Researcher: The target is a DUF1643 domain-containing protein from Alphaproteobacteria.

Target sequence: MSAVLSPCENYRYRLERNVSMFGPVAAVIMVNPSTADAEVDDATIRRVVGFGKRLGWSKVIVGNVFAYRATDIRHLARASDPVGPDNAMHLREILEAAEVTIVAWGTLSKLPVGLREQWRIVSETAESLTVPLKCFGVTKDGHPRHPLMISYQTALEDWCGV

Starting minibinder sequence: SDIIEFFLEVAKEMGNDDIDIAEFKEKIAKLSDEDKEEFRELMRRYRASGDQDYLQEAAMTGNIFN

Computed backbone of the complex, before any changes:
Amino acid sequence: MSAVLSPCENYRYRLERNVSMFGPVAAVIMVNPSTADAEVDDATIRRVVGFGKRLGWSKVIVGNVFAYRATDIRHLARASDPVGPDNAMHLREILEAAEVTIVAWGTLSKLPVGLREQWRIVSETAESLTVPLKCFGVTKDGHPRHPLMISYQTALEDWCGV
Amino acid sequence: SDIIEFFLEVAKEMGNDDIDIAEFKEKIAKLSDEDKEEFRELMRRYRASGDQDYLQEAAMTGNIFN
Repeated sequence: MSAVLSPCENYRYRLERNVSMFGPVAAVIMVNPSTADAEVDDATIRRVVGFGKRLGWSKVIVGNVFAYRATDIRHLARASDPVGPDNAMHLREILEAAEVTIVAWGTLSKLPVGLREQWRIVSETAESLTVPLKCFGVTKDGHPRHPLMISYQTALEDWCGV
Repeated sequence: SDIIEFFLEVAKEMGNDDIDIAEFKEKIAKLSDEDKEEFRELMRRYRASGDQDYLQEAAMTGNIFN
């Protein structure tokens, strides 16, 4: 178990959980950090680990479109830098480390309007690295579903963007 | 409330034994009145339509799980 936070602790760039002794290393890219840290799981991270157990992952690496730790997604617009100064580097490293990469940031309707294009950095980075993206299905707006409130039996499928 | 119990029933039906009911209820109680109303309205729309987008939005309300 580990997490990479900024020195000020306002940003969480990376979180890791061991799932099984064998299997591929997976990445899951969501919208923004929850309350989980190096030692404490939240409901979202427990769900991600649950998918990892069913899919046979050895480890999961969690990254986010925005690294700023916010209790309310609407407060991302109040942060001077909701993405975080090191997030692009960490996203690239996560995508390079993973053997399967899942995107799961959910519908954009909860984001402030000015932040709704930031997901493109993840797609562009994955494309530059020739990393295929998977998802657990899409919302009506074509965005990859968040792992909460979907069945563990949900299959991965290719995600090709909006 | 009826809508909160409905959310928990949906979670159980999906095999989601990972939700700590006491933790969930505490986080709902701490939401602003605006966020509570939004969660309830999204769940009502989900119940009426079966549209999974409403369920996704409800689960993401106020970062209660994220």

Modeller: Every structure and outcome here comes from prediction, and none has been confirmed by experiment.

Researcher: What does D18E do, in the binder's second helix?

Modeller: Computed binding stays about level. D18 forms a salt bridge with the target's R47 and a hydrogen bond with its Y152. The longer glutamate keeps both, lies against R46 and R47, and hydrogen-bonds to R46 through its backbone. Contacts also shift at the binder's N16 and Q56, with no net benefit, so the starting design remains the parent sequence.

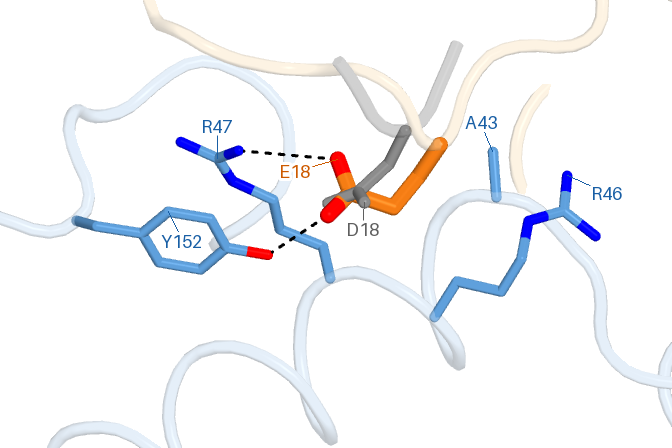
D18E beside target residues A43, R46, R47 and Y152, with the old side chain gray, the new one orange and the target's residues blue. In every panel, a dashed line is a polar contact in that particular model; the text follows the consensus of the predictions, so the two can differ.

Researcher: And D51N, in the loop before the fourth helix?

Modeller: That variant scores below the parent sequence and is dropped. D51 pairs with the target's K140, and asparagine has a similar shape without the negative charge. Losing the salt bridge is a plausible cause, but the variant's placement on the target is too uncertain to say what N51 touches.

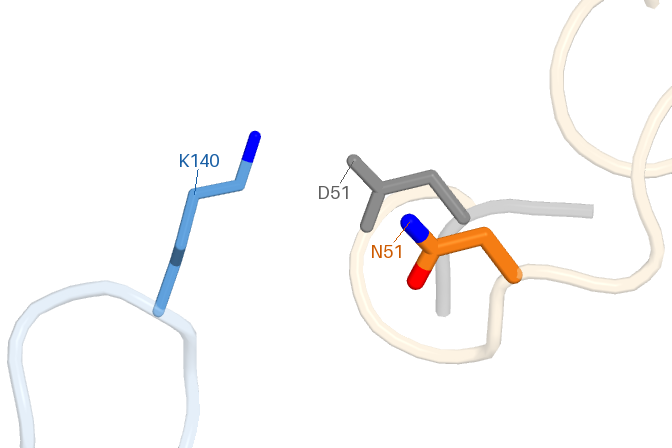
D51N with the target's K140.

Researcher: What about N66M, at the binder's C-terminus?

Modeller: The score hardly moves. N66 hydrogen-bonds to the target's H146. Methionine gives that up, rests against V31, and uses its backbone to hydrogen-bond with S34 and T35. The tail seems able to trade one set of contacts for another, and N66 stays.

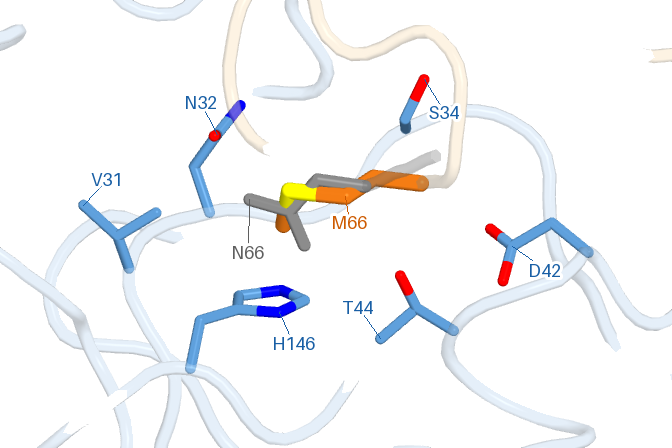
N66M among target residues V31, N32, S34, D42, T44 and H146.

Researcher: How does F65V fare, in the same terminal loop?

Modeller: It ties with the parent sequence and is not kept. F65 sits against the target's A43 and L148, with its backbone hydrogen-bonded to T44. Of these, the smaller valine retains only L148. The binder's N63 and N66 pick up hydrogen bonds to S34 and T44, which may compensate.

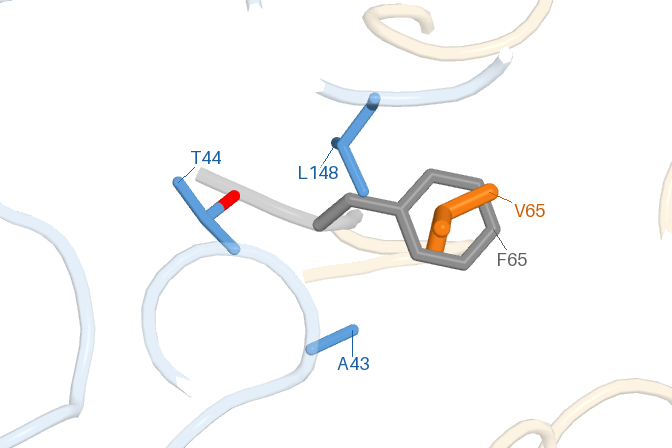
F65V near the target's A43, T44 and L148.

Researcher: What happens with E23M, in the second helix?

Modeller: Computed binding is essentially unchanged, so E23 remains. The glutamate's salt bridge with the target's R46 disappears, and methionine finds no lasting partner. However, the binder's D18 now pairs with R46, perhaps covering the loss.

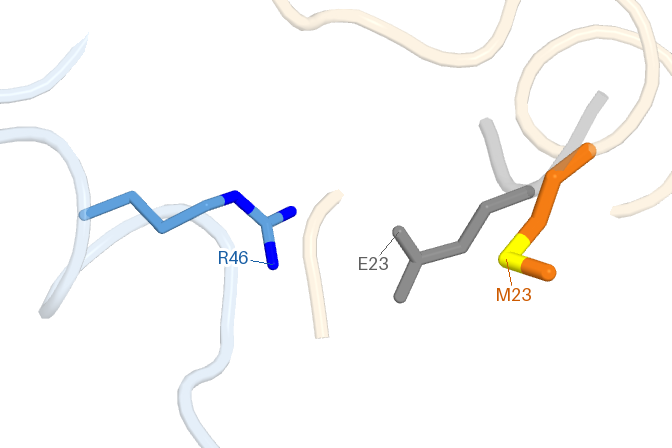
E23M with the target's R46.

Researcher: And V10Y, in the first helix?

Modeller: By the score it is neither superior nor inferior. V10 leans on the target's M149. Tyrosine does too, and adds a hydrogen bond to that residue's backbone. Meanwhile the binder's A11 loses touch with M149 and its M14 with I150, so the larger ring may gain at its neighbours' expense. The valine stays.

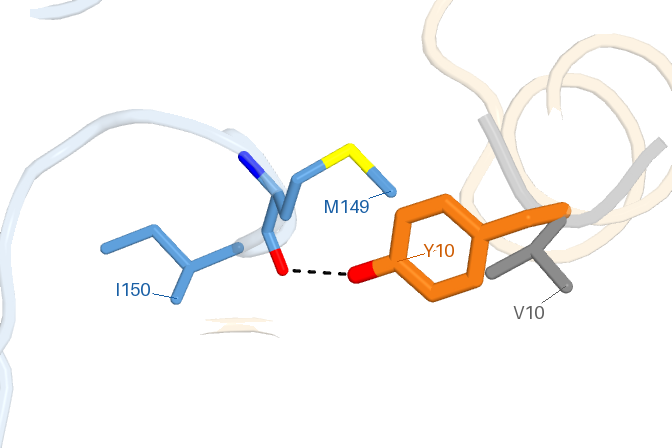
V10Y beside the target's M149 and I150.

Researcher: What does D35Q do, in the third helix?

Modeller: It scores about the same and is set aside. D35 is attracted to the target's R74 but also lies near the negatively charged D72. Neutral glutamine gives up the salt bridge and hydrogen-bonds to D72. Removing an attraction and a repulsion together probably evens out.

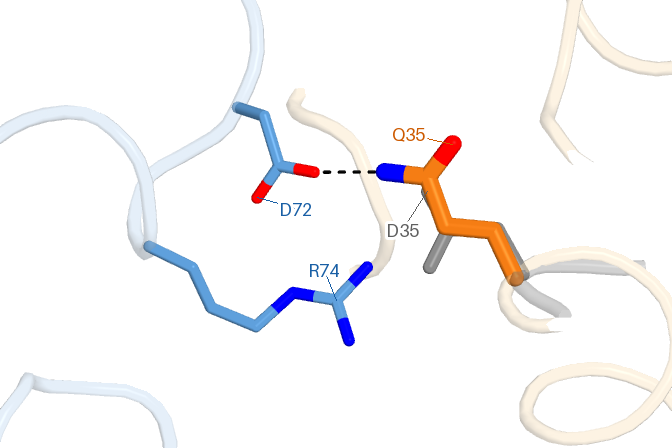
D35Q with the target's D72 and R74.

Researcher: How about I19E, in the second helix?

Modeller: Computed binding goes up sharply. I19 only grazes the target's M149, whereas glutamate lies along R46 and forms a salt bridge with it. The binder's D20 also pairs with R46, and its E23 settles against A43, hydrogen-bonding to the backbone there. Gathering acidic side chains around this arginine probably anchors the helix, even though the binder's N16 loses its hold on R47. This variant becomes the parent sequence.

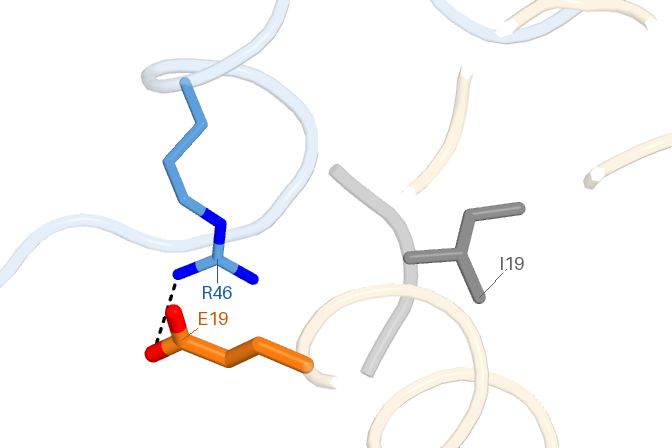
I19E with the target's R46, the old binder laid onto the new pose.

Researcher: What about N16H, in the loop between the first two helices?

Modeller: It scores above the parent sequence. N16 now makes only glancing contact with the target's R47, L148 and M149. Histidine fits against R47 and L148 and hydrogen-bonds to the backbone of L148. A flat, polar ring can offer both packing surface and a hydrogen bond, which likely suits this spot. The swap is carried forward with I19E.

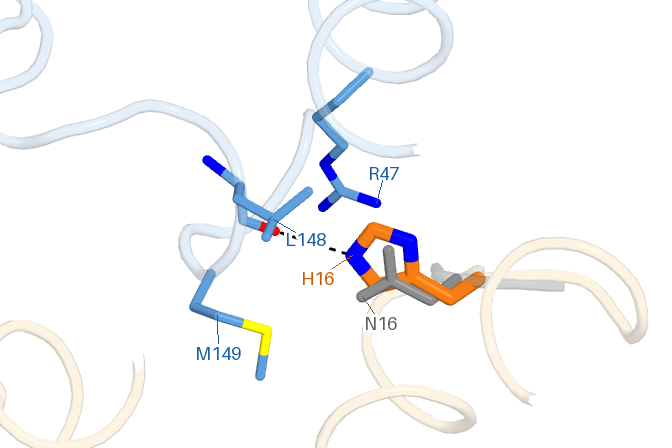
N16H among the target's R47, L148 and M149.

Researcher: And S49T, in the third helix?

Modeller: There is no real change in the score. Neither serine nor threonine makes sustained contact with the target, so the extra methyl group has little to act on. The binder's M60 slips off the target's T107 without evident cost, and S49 stays.

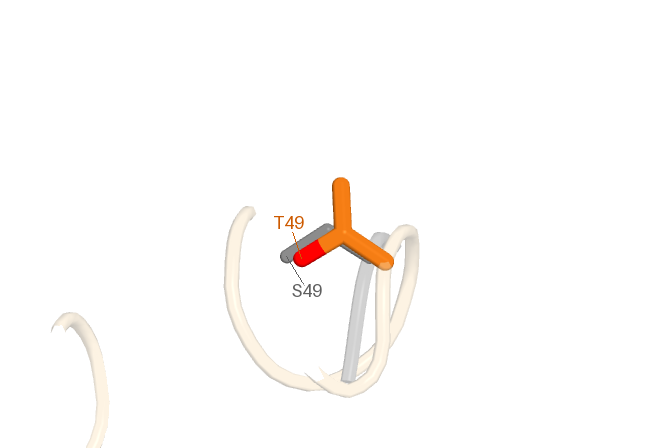
S49T, with no target residue close enough to be drawn.

Researcher: How does E38S fare, in that same helix?

Modeller: Computed binding holds steady. E38 forms a salt bridge with the target's K110, which the short serine scarcely reaches. That pairing seems dispensable, perhaps because exposed charges are already well solvated by water. With nothing gained, the swap is not adopted.

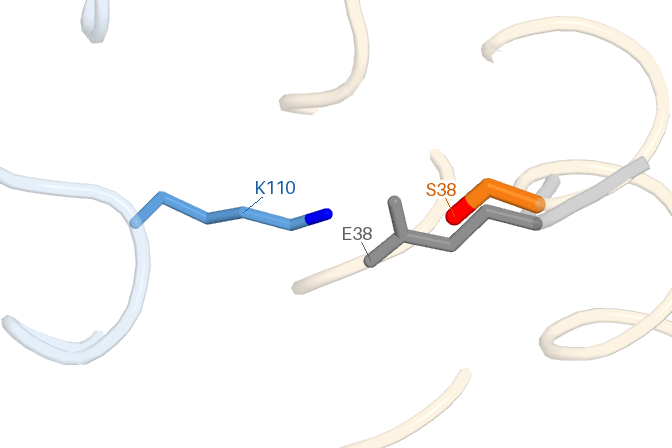
E38S with the target's K110.

Researcher: What does D51E do, back in the loop before the fourth helix?

Modeller: It scores level with the parent sequence, which keeps D51. Glutamate preserves the salt bridge with the target's K140, while some contacts rearrange around the binder's M60 and tail. Taken with D51N, this suggests that the negative charge matters more here than side-chain length.

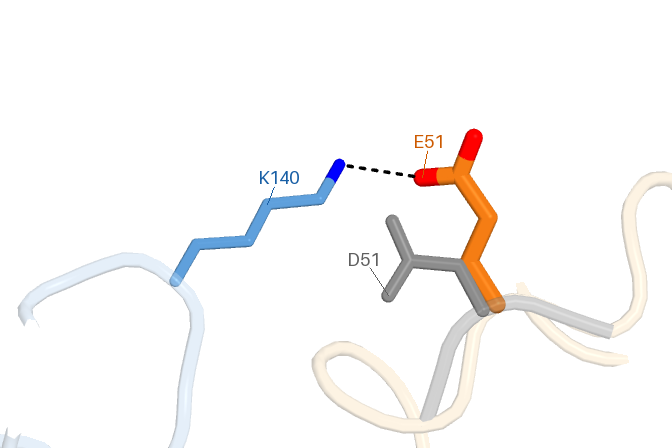
D51E with the target's K140.

Researcher: And M60N, in the fourth helix?

Modeller: The two are about equal by the score. M60 touches the target's I73, T107 and K110, and the shorter, polar asparagine reaches only K110. The methionine's other contacts apparently add little, and its T107 contact comes and goes in other variants. The parent sequence is unchanged.

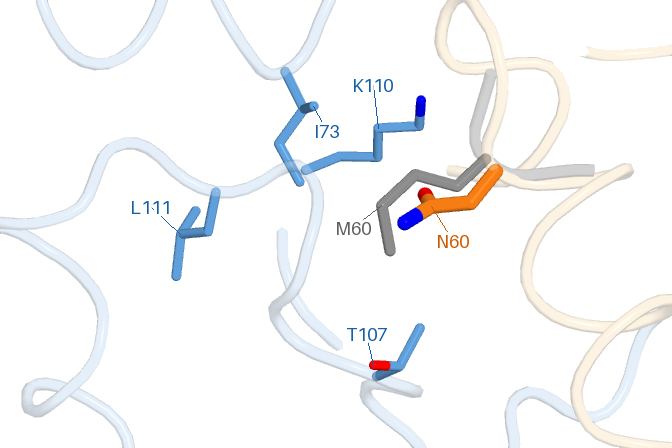
M60N among the target's I73, T107, K110 and L111.

Researcher: What happens with H16L, in the first loop?

Modeller: Computed binding goes down steeply, so H16 stays. Histidine nestles against the target's R47 and L148 and hydrogen-bonds to the L148 backbone. Leucine only brushes those residues and M149, and its side chain cannot form hydrogen bonds. Asparagine is polar but also sits loosely once E19 is present, so the site seems to reward histidine's combination of shape and polarity.

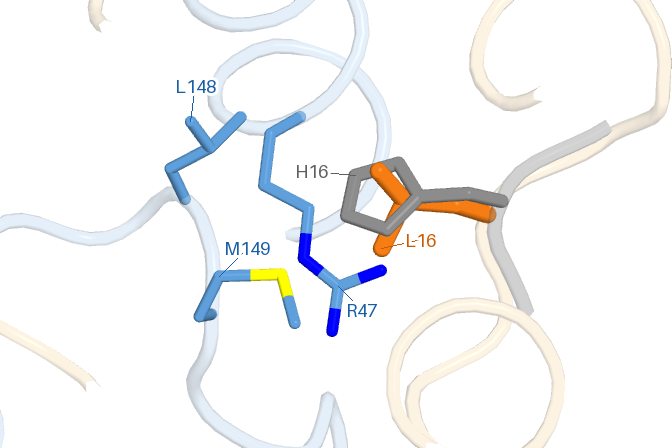
H16L among the target's R47, L148 and M149.

Researcher: What about F39L, in the third helix?

Modeller: That variant is superior by the score and becomes the parent sequence. Neither side chain has a stable contact with the target, so direct contacts do not explain the gain. Elsewhere, the binder's V10 meets M149, its M14 meets S151 and its E57 backbone hydrogen-bonds to K110, while M60, N63 and I64 lose some contacts. The smaller leucine may let the helices settle differently, but that is an inference.

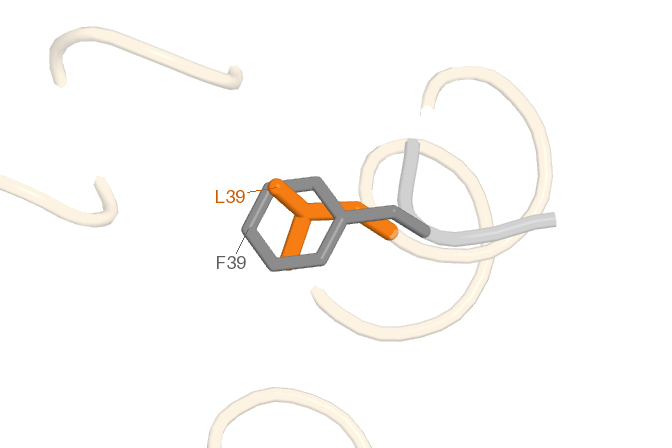
F39L, with no target residue close enough to be drawn.

Researcher: And E23L, in the second helix?

Modeller: It is inferior by the score and is not kept. E23 now rests against the target's D42 and A43, hydrogen-bonds to the A43 backbone and pairs with R46. Leucine manages only a faint contact with R46, and the binder's D20 also comes away from A43. E23M removes the same charge harmlessly in the starting design, where E23 has just the salt bridge. The glutamate may matter more once I19E draws it toward A43, although leucine and methionine also differ in shape.

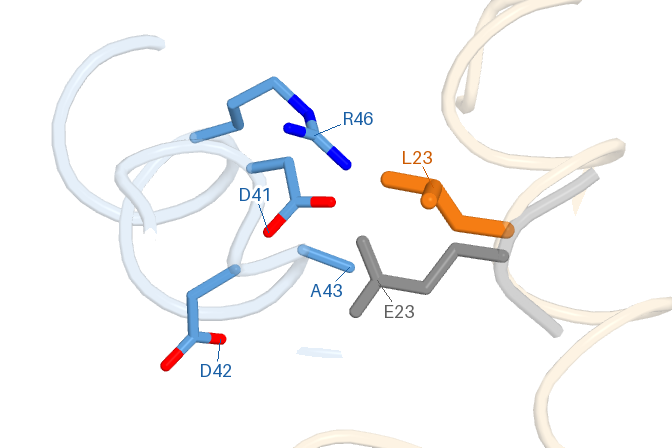
E23L near the target's D41, D42, A43 and R46.

Researcher: Which design comes out best overall?

Modeller: The one carrying I19E, N16H and F39L. It scores far above the starting design, and its interface is predicted with confidence.

Final sequence: SDIIEFFLEVAKEMGHDDEDIAEFKEKIAKLSDEDKEELRELMRRYRASGDQDYLQEAAMTGNIFN

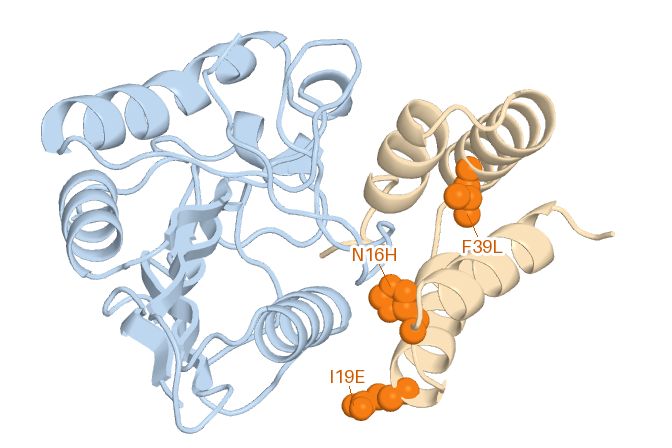
The whole final complex, with the target pale blue, the binder pale orange and the side chains that differ from the start as orange spheres.

Researcher: What does this target want from a binder?

Modeller: The predictions favor acidic side chains facing the target's R46, supplied by the binder's E19, D20 and E23, with the last two also resting on A43. They favor histidine at binder position 16, where it fits against R47 and L148 and hydrogen-bonds to the L148 backbone. Position 51 does best with a negative charge for the target's K140, from either aspartate or glutamate. Away from the interface, leucine is preferred to phenylalanine at position 39.

The modelled interface also surrounds the target's M149 with the binder's nonpolar F7, V10, A11, M14, L55 and A59, while the binder's D53 and Q56 hydrogen-bond to the backbone of K140 and H146. Of these, only V10 is varied, so their individual importance is unknown.

The predictions argue against leucine at 16, leucine at 23 once the acidic cluster is in place, and neutral asparagine at 51. Binder positions 10, 18, 35, 38, 49, 60, 65 and 66 tolerate the swaps tried without benefiting, so an extra contact or a salt bridge does not by itself promise stronger predicted binding.